User: The target is CheX, a chemotaxis protein from a Leptospiraceae bacterium, and the binder is a nanobody of 126 residues. Both are numbered sequentially along the chains shown.

Target sequence: MKAEVINPFLNATTTVFQDLLKVPLVRGRMLLRSSPLPSHEVAIYLTLKGKHTGTVVYSMNFDAALKIAHRLVPSLKKEELINEYRDIIGEVSNMITGNALQIFIKQGTDLDLSVPMVLDIRTRKPEVHEVQTVCIYFYSRFGLLETLIAMK
Starting nanobody: QVQLVESGGGLVQAGGSLRLSCAASGRGLDKYSFGWFRQAPGKEREIVGAISRDGGSTYYADSVRGRVTISRDYAQNTVYLQMNSLKPEDTAVYYCAAKRSSSVKYQSLEPFYQYWGQGTQVTVSS

Predicted structure:
């Protein structure tokens, strides 16, 4: 697996939690998987193009997604959060994407990323391919964040 | 990655018009929505308006609604803020900002804007 792709995402994710959400993000286990299939209810999908091609997937429990959304828009009531959380998580995902791209540019790596797509896995199954995938767990006061990076 | 440079600010009489420009450069500009913000002396920075990445949706703050128009030139990668019927209370530094966007929702949330210009001064005399 390519550290030049993995490390920018790890750093961007940590930076966004610290700077945008104002909470520390603790890195946990790293392991290999046979595909970038998300394990949790809320998934964020990105495609990677350029020097490398691949897929980046984040996933988290529904409760964690609501906590993150409420942190950013504390005026929303629970019923409103249920309807709005995907858009708010989408903006967090855009921040992570933008930070990772800045790191790629700084290190001279010719890579680009799609606009993130946020899905509720309970209602919409993703199509994924068997590809060697690095799985990294993160922990915060909001819960577990699963990060899946698959490259060809 | 994205750089933003504002221009077009200056001194204008009340009732007049002014057009601000935001020249954008960088990779992947089609993935960005843009906002105009302003900060008057002694006040918090506030949104003026925003335009979606495809130009299909716009937002305007109530304080300027009906007096401003945001537009985008994709060939020149420039975002414009046309301001009409200017009032002394429109005096501020005006900033262009960009965020990677899946929607125009939450356009007033400054932390989501990753790139900012240096600002251009608009002064409206009475």
């Amino acid at each position: 697996m390519k550290a030049e792709v993995i490390n920018p995402f790890l750093n961007a994710t940590t930076t966004v939690f610290q700077d945008l959400l104002k909470v520390p993000l603790v890195r946990g286990r790293m392991l290999l998987r046979s595909s970038p299939l998300p394990s949790h209810e809320v998934a964020i999908y990105l495609t990677l193009k350029g020097k490398h091609t691949g897929t980046v997937v984040y996933s988290m429990n529904f409760d964690a997604a609501l906590k993150i959304a409420h942190r950013l828009v504390p005026s929303l009531k629970k019923e409103e959060l249920i309807n709005e959380y995907r858009d708010i998580i989408g903006e967090v995902s855009n921040m992570i994407t933008g930070n990772a791209l800045q790191i790629f540019i700084k290190q001279g790596t010719d890579l680009d990323l799609s606009v993130p797509m946020v899905l509720d896995i309970r209602t919409r199954k993703p199509e994924v391919h068997e590809v060697q995938t690095v799985c990294i767990y993160f922990y915060s006061r909001f819960g577990l964040l699963e990060t899946l990076i698959a490259m060809k | 990655q994205v750089q933003l440079v504002e221009s077009g600010g200056g001194l204008v009489q009340a009732g007049g018009s002014l057009r601000l420009s935001c020249a954008a450069s960088g990779r992947g500009l089609d993935k960005y929505s843009f906002g105009w913000f302003r900060q008057a002396p002694g006040k918090e920075r506030e949104i003026v308006g925003a335009i979606s990445r495809d130009g299909g949706s716009t937002y305007y703050a109530d304080s300027v609604r009906g007096r401003v128009t945001i537009s985008r030139d994709y060939a020149q990668n420039t975002v414009y803020l046309q301001m009409n019927s200017l009032k002394p209370e429109d005096t501020a530094v005006y900033y262009c900002a960009a965020k990677r966007s899946s929607s125009v929702k939450y356009q007033s949330l400054e932390p989501f804007y990753q790139y900012w210009g240096q600002g251009t001064q608009v002064t409206v005399s009475s």

What does the binding site look like?

Advisor: CheX proteins are known for removing phosphate from the signalling protein CheY. The site mixes greasy and acidic surface. Target helices supply Leu20, Leu72, Ile88, Met95 and Leu101 beside the acids Glu84, Asp87 and Glu91, and a nearby stretch runs from Asp110 to Val118. The starting nanobody reaches them mostly through CDR3. Its Lys99 and Lys105 pair with the acids, Tyr106 and Phe112 cover greasy patches, and Arg100 bonds near target Asn94 and Leu113. In CDR1, Arg27 pairs with Asp110 and Lys31 with Asp112. All of this is computed, binding effects included, and any of it may be wrong.

User: The first candidate is S102K + Q114A, both in CDR3. How does it do?

Advisor: It is a poorer predicted binder than the starting design, which stays the best design so far. Ser102 had no steady contact. Gln114 packed on target Met95 and Gly98, and its side chain hydrogen-bonded to the backbone of Met95. Alanine is too short and nonpolar to replace that bond, a likely part of the loss. The model gives no reliable placement for either new residue.

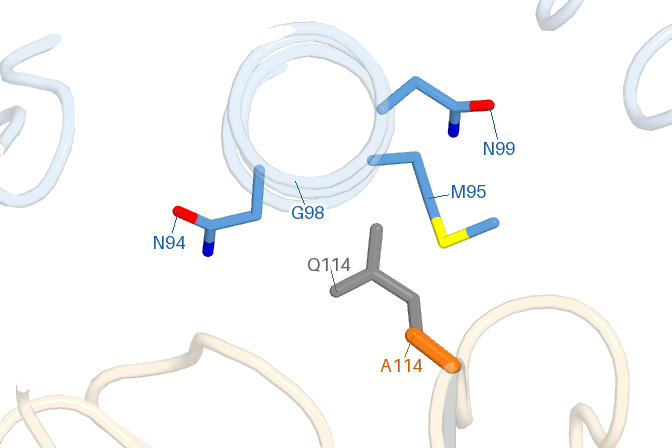
Q114A, with the old side chain in gray, the new one in orange and target residues Asn94, Met95, Gly98 and Asn99 in blue. Only one of the repeated predictions is pictured each time, with dashes for its possible hydrogen bonds; the description keeps to bonds found in a majority of the models.

User: What about K105H + F112N, also in CDR3?

Advisor: Predicted binding is weaker, so neither edit is kept. Lys105 formed salt bridges with target Glu84 and Asp87, while Phe112 packed on Leu20, Leu72 and Glu91. Asparagine is polar and smaller than phenylalanine, so it probably suits the two leucines less well. The new pose is uncertain, and the two edits can't be separated.

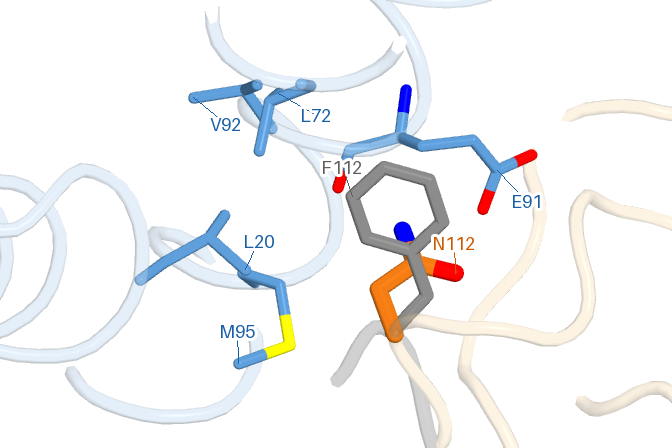
F112N laid onto the earlier design's pose, near target Leu20, Leu72 and Glu91.

User: Next is K31M in CDR1, with R100K + S101H in CDR3.

Advisor: Predicted affinity decreases, and the starting design remains the reference. Lys31 had a salt bridge with target Asp112, which an uncharged methionine can't form; that may be one cost. Arg100 was the busiest contact, packing on Asn94, Thr97 and Leu101, with its side chain bonded to the backbone of Leu113 and Ser114. Ser101 only grazed Glu91 and Asn94. Where the three replacements sit is unclear.

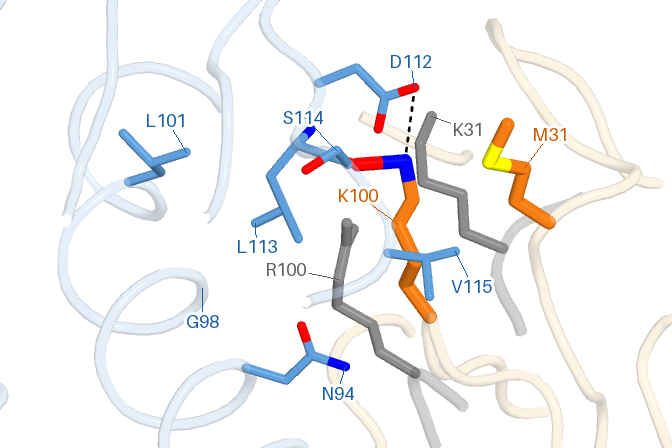
R100K and K31M, near target Asn94, Leu101, Asp112 and Leu113.

User: And V104T + P111K, two more CDR3 edits?

Advisor: This candidate is a far better predicted binder, and both edits are carried forward. Residue 104 has no steady contact with the target before or after. Pro111 had only grazed target Leu20 and Met95, whereas Lys111 packs on Leu20 and its side chain hydrogen-bonds to the backbone of Leu72. The longer, polar-tipped side chain plausibly helps, though the pair was never split.

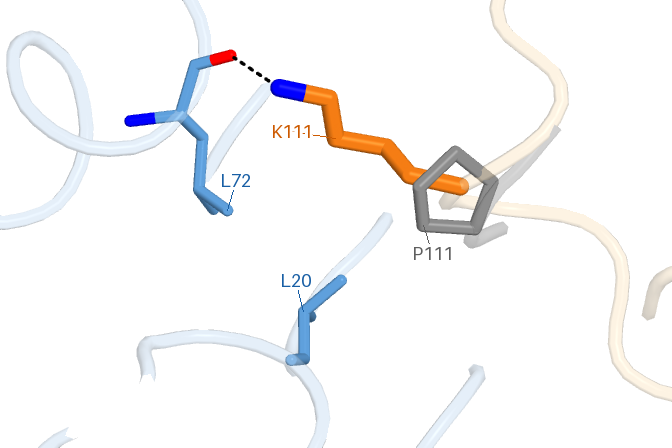
P111K, near target Leu20 and Leu72.

User: Onto that design go K31Y in CDR1 and S101Y + Q114W in CDR3. What happens?

Advisor: The set is predicted to destabilize the complex strongly, and it is dropped. Tyr31 loses the salt bridge with target Asp112 and finds no steady contact. Tyr101 still only skims Asn94 and Val115. Trp114 packs on Met95 and Asn99 but gives up glutamine's bond to the Met95 backbone. Lost polar contacts may contribute, but which edit does the most harm is unknown.

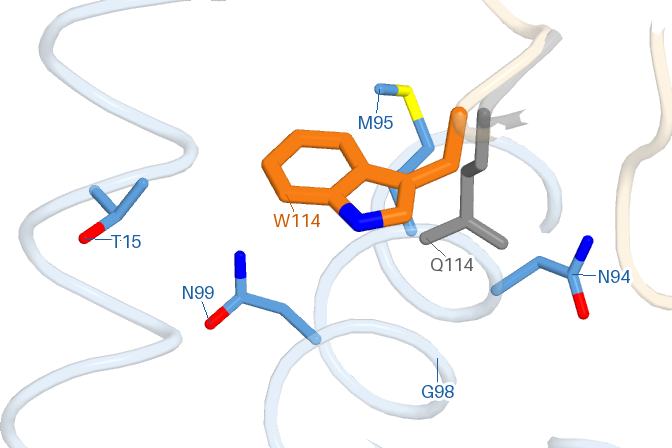
Q114W, near target Asn94, Met95, Gly98 and Asn99.

User: How about R53Y in CDR2 with F112Y in CDR3?

Advisor: It is a much poorer predicted binder, so the best design so far stands. Arg53 had merely brushed target Val115. Phe112 packs on Leu20, Leu72 and Glu91, and tyrosine would bring a polar hydroxyl to that largely greasy patch, a possible reason for the drop. No dependable pose shows where either tyrosine goes.

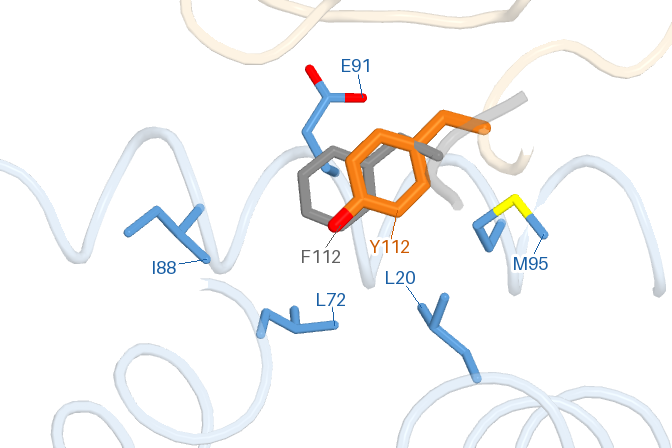
F112Y, near target Leu20, Leu72, Ile88, Glu91 and Met95.

User: Now S102R + Q114A, in CDR3.

Advisor: Predicted binding is weaker, and neither edit is adopted. Arg102 does gain something: a salt bridge with target Asp87 and packing on Gly90, where serine had only light touches. Ala114 still packs on Met95 but no longer bonds to its backbone. The lost hydrogen bond may outweigh the new charge pair, although the contacts alone can't prove it.

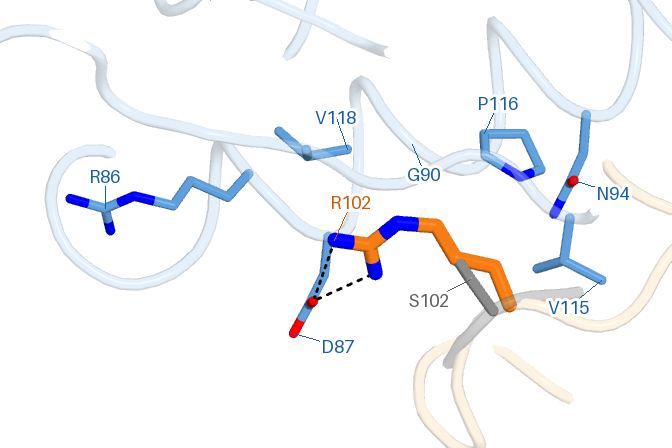
S102R, near target Asp87, Gly90, Asn94 and Val115.

User: Then R27F in CDR1, with S101L + Q114P in CDR3?

Advisor: Predicted affinity decreases sharply, and the design reverts. Arg27 had a salt bridge with target Asp110 and a side-chain bond to the backbone of Leu111; phenylalanine has no charge to offer Asp110, which could account for some of the loss. Gln114 again had its Met95 contacts at stake, while Ser101 had little to lose. The model is unsure of all three new side chains.

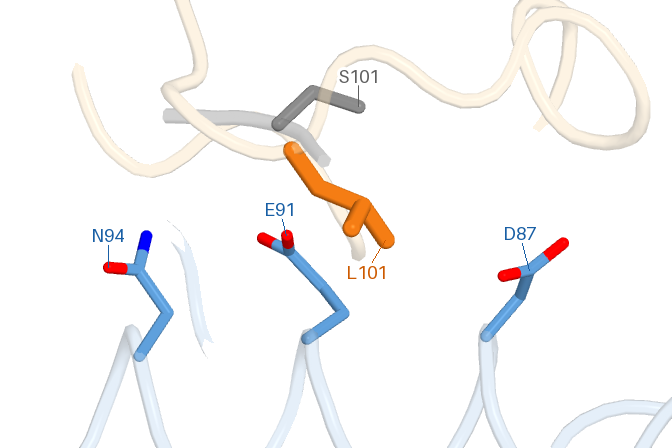
S101L, near target Asp87, Glu91 and Asn94.

User: What do two milder swaps do, R27K in CDR1 and R100K in CDR3?

Advisor: Together they make a far poorer predicted binder, and both are rejected. Lys27 keeps the salt bridge with target Asp110 but loses the bond to the Leu111 backbone. Lys100 gains a salt bridge with Asp112, yet no longer packs on Asn94, Thr97 and Leu101 or bonds to the Ser114 backbone. Tyr115 also lets go of Gln102. Keeping the charge is evidently not enough; arginine's larger, multiply bonding head probably matters at one or both positions.

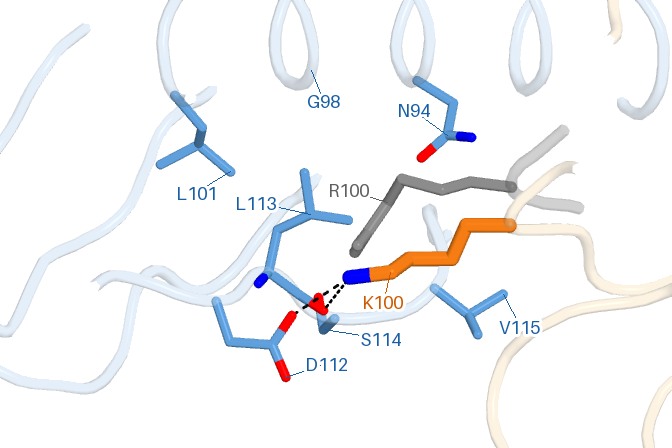
R100K, near target Asn94, Leu101, Asp112, Leu113 and Ser114.

User: And S102R + Y106T, both in CDR3?

Advisor: The complex is predicted to be much less stable, so this one is discarded. Tyr106 packed on target Val73, Asp87 and Ile88 and hydrogen-bonded to Glu84. Thr106 contacts only Glu91, by packing and a hydrogen bond. Threonine is small and lacks an aromatic ring, so it likely can't cover the same patch. Arg102 makes no steady contact this time, and Lys105 loses its salt bridge with Glu84.

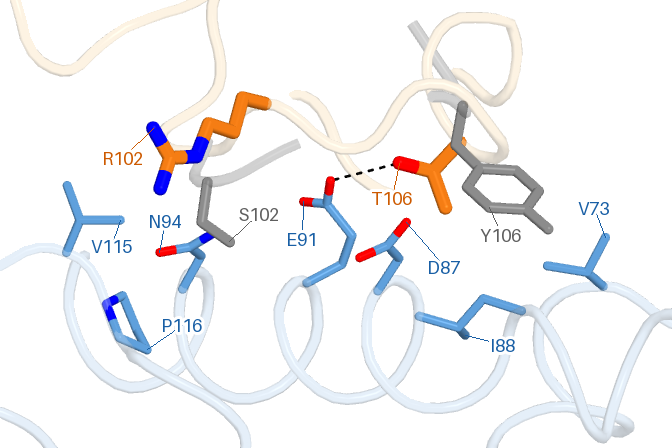
Y106T and S102R, near target Val73, Asp87, Ile88 and Glu91.

User: Next, Y106F + K111E in CDR3.

Advisor: Predicted binding is far weaker, and the best design so far doesn't change. Phe106 keeps the packing on target Val73, Asp87 and Ile88 but loses tyrosine's hydrogen bond to Glu84, having no hydroxyl. Glu111 only grazes Leu20 and Met95, and the bond to the Leu72 backbone is gone. Both positions lose a polar contact, so the blame can't be assigned.

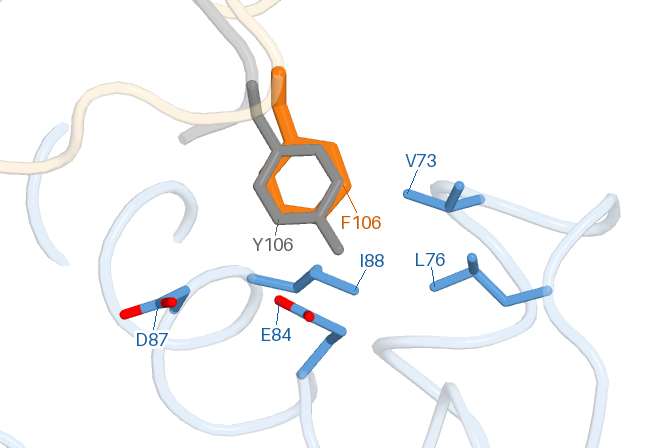
Y106F, near target Val73, Glu84, Asp87 and Ile88.

User: How does R100N + K105R + K111M fare, all in CDR3?

Advisor: It is a poorer predicted binder, and none of the three is kept. Asn100 retains only the bond from its own backbone to target Asn94; the shorter side chain probably can't reach the rest of arginine's contacts. Arg105 holds its salt bridge with Glu84 but not the one with Asp87. Met111 packs on Leu20 and Leu72 without lysine's bond to the Leu72 backbone.

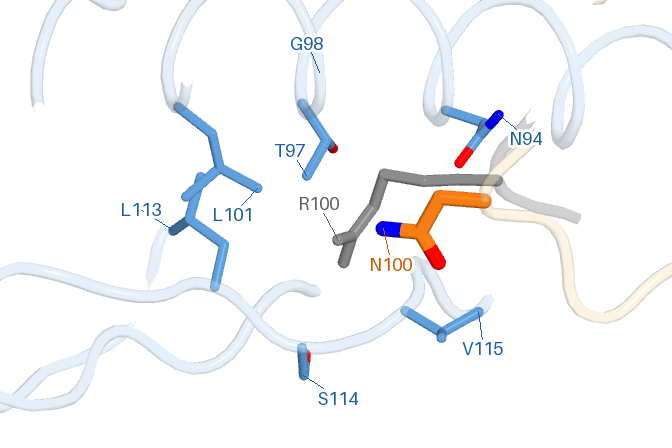
R100N, near target Asn94, Thr97, Leu101, Leu113 and Ser114.

User: What about K99R + S102A + K111P, again in CDR3?

Advisor: Predicted affinity decreases, so all three edits are set aside. Arg99 keeps the salt bridge with target Glu91, and Ala102 gives up only light touches. K111P restores the starting proline, which again just skims Leu20 and Met95. Losing the lysine's bond to the Leu72 backbone is the clearest change and a plausible contributor.

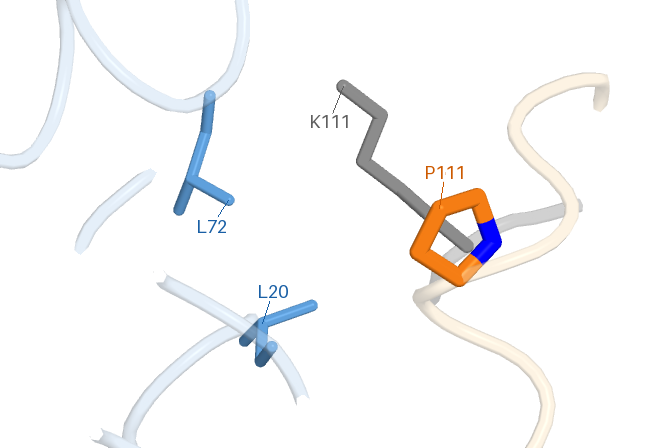
K111P, near target Leu20 and Leu72.

User: Then R100E + K111Q + F112H, three CDR3 edits?

Advisor: The set is predicted to destabilize the complex badly, and it goes no further. It replaces three contact residues at once: Arg100 by target Asn94 and Leu113, Lys111 by Leu20 and Leu72, and Phe112 by Leu20, Leu72 and Glu91. Glutamate also reverses the charge at 100, probably unwelcome with Asp112 nearby. The new placements are not trustworthy enough to say more.

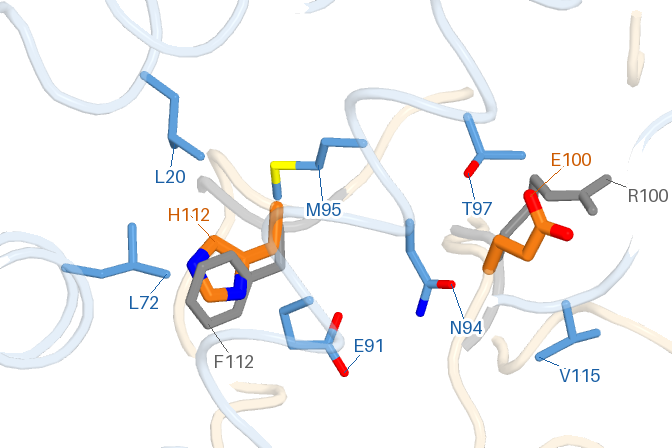
R100E and F112H, near target Leu20, Leu72, Glu91, Asn94 and Leu101's neighbor Thr97.

User: K31Y returns in CDR1, this time with Q114L in CDR3. What is the result?

Advisor: This is a better predicted binder, and both edits join the best design so far. Leu114 loses the bond to the target Met95 backbone but packs on Met95, Gly98 and Gln102. A greasy, mid-sized side chain seems to suit this spot. Tyr31 gives up the Asp112 salt bridge without a steady replacement, and Arg27's pairing with Asp110 also disappears. The gain therefore comes despite lost charge contacts, and the share due to each edit is unknown.

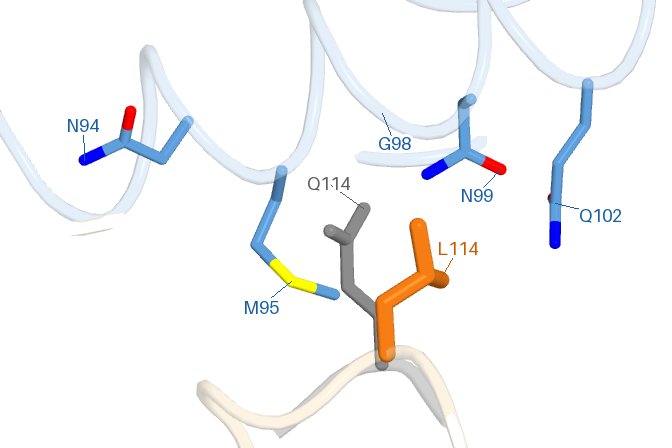
Q114L, near target Met95, Gly98, Asn99 and Gln102.

User: S101G + Q107I comes next, in CDR3.

Advisor: Predicted binding is stronger, and both edits are carried forward. The contacts don't explain it. Ser101 had a hydrogen bond to target Glu91, and Gly101 only grazes Asn94. Residue 107 has no steady contact either way, and Arg100 even loses its packing on Leu101.

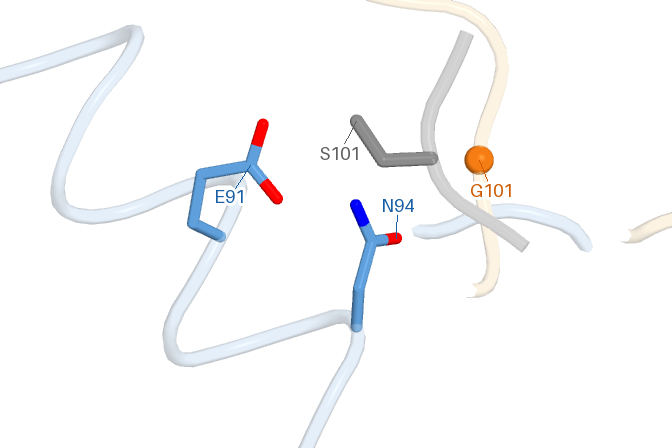
S101G, near target Glu91 and Asn94.

User: Now R53W in CDR2 with S102E + S103Y in CDR3?

Advisor: The candidate is predicted to stabilize the complex further, and all three edits are retained. Tyr103 stands out: it packs on target Gly90, Met117 and Val118, bonds through its own backbone to Asn94, and through its side chain to the backbone of Val118. Serine only brushed Glu91, so tyrosine's size and aromatic ring probably help. Glu102 packs on Val115, while Trp53 has no steady contact. Lys105 loses its Asp87 salt bridge, and no edit was tested alone.

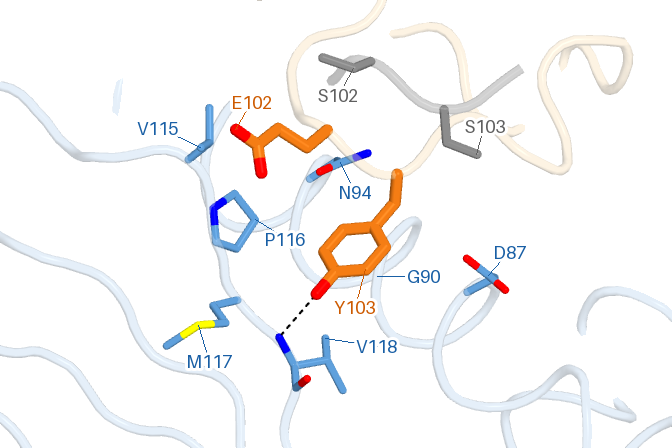
S103Y and S102E, near target Gly90, Asn94, Val115, Met117 and Val118.

User: And Y31W in CDR1 plus F112M in CDR3?

Advisor: It is a far poorer predicted binder, and the previous design holds. Trp31 packs on target Val115 just as Tyr31 did. Met112 keeps Leu72 and Glu91 but loses Leu20. Methionine has no aromatic ring, which may be why it falls short, though Y31W could share the blame.

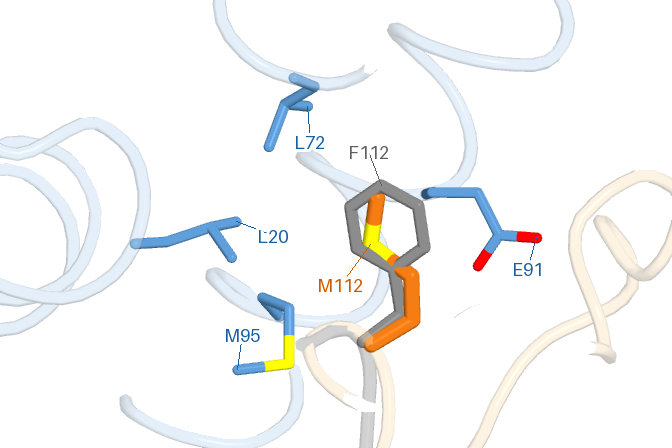
F112M, near target Leu20, Leu72, Glu91 and Met95.

User: Which design ends up best, and what does it carry?

Advisor: The best is the design with R53W + S102E + S103Y, built on V104T + P111K, K31Y + Q114L and S101G + Q107I. It is a far better predicted binder than the start.

Final design: QVQLVESGGGLVQAGGSLRLSCAASGRGLDYYSFGWFRQAPGKEREIVGAISWDGGSTYYADSVRGRVTISRDYAQNTVYLQMNSLKPEDTAVYYCAAKRGEYTKYISLEKFYLYWGQGTQVTVSS

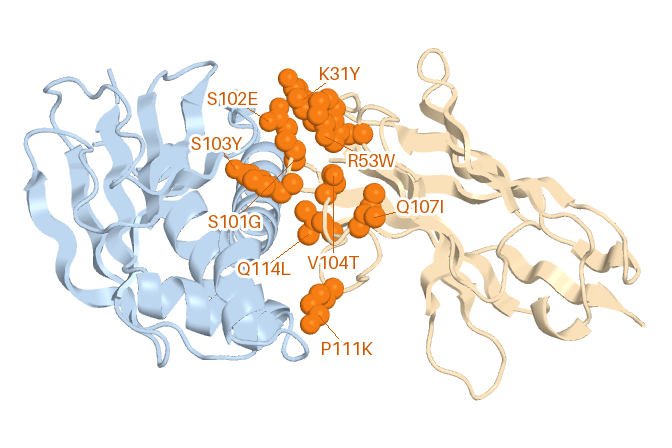
The whole final complex, with the target in pale blue, the binder in pale orange and the side chains that differ from the start as orange spheres.

User: So what does this target want from a binder?

Advisor: The predictions favor a CDR3 that joins greasy packing to well-placed polar contacts. Most edits came in groups, so these lessons are tentative.

Keep phenylalanine at 112, against target Leu20, Leu72 and Glu91: asparagine, tyrosine, histidine and methionine all appeared in poorer candidates. Keep tyrosine at 106, where the ring covers Val73 and Ile88 and the side chain bonds to Glu84; threonine and phenylalanine both came with large losses. At 103, a large aromatic able to hydrogen-bond looks promising near Met117 and Val118.

Lysine at 111 pairs packing on Leu20 with a bond to the Leu72 backbone, and every set that replaced it did worse. Leucine is the favored choice at 114, beside Met95; alanine, proline and tryptophan all featured in poorer sets.

Positive charge suits 99 and 105, facing Glu91 and Glu84. Arginine at 100 is best left alone, since lysine, asparagine and glutamate each came with a loss. Position 102 is different: lysine and arginine there never accompanied a gain, while glutamate did.

Avoid trimming these contact residues, or assuming that a new salt bridge will pay for lost packing. Contact counting has limits too: the edits at 101 and 107 accompanied a gain that the visible contacts leave unexplained.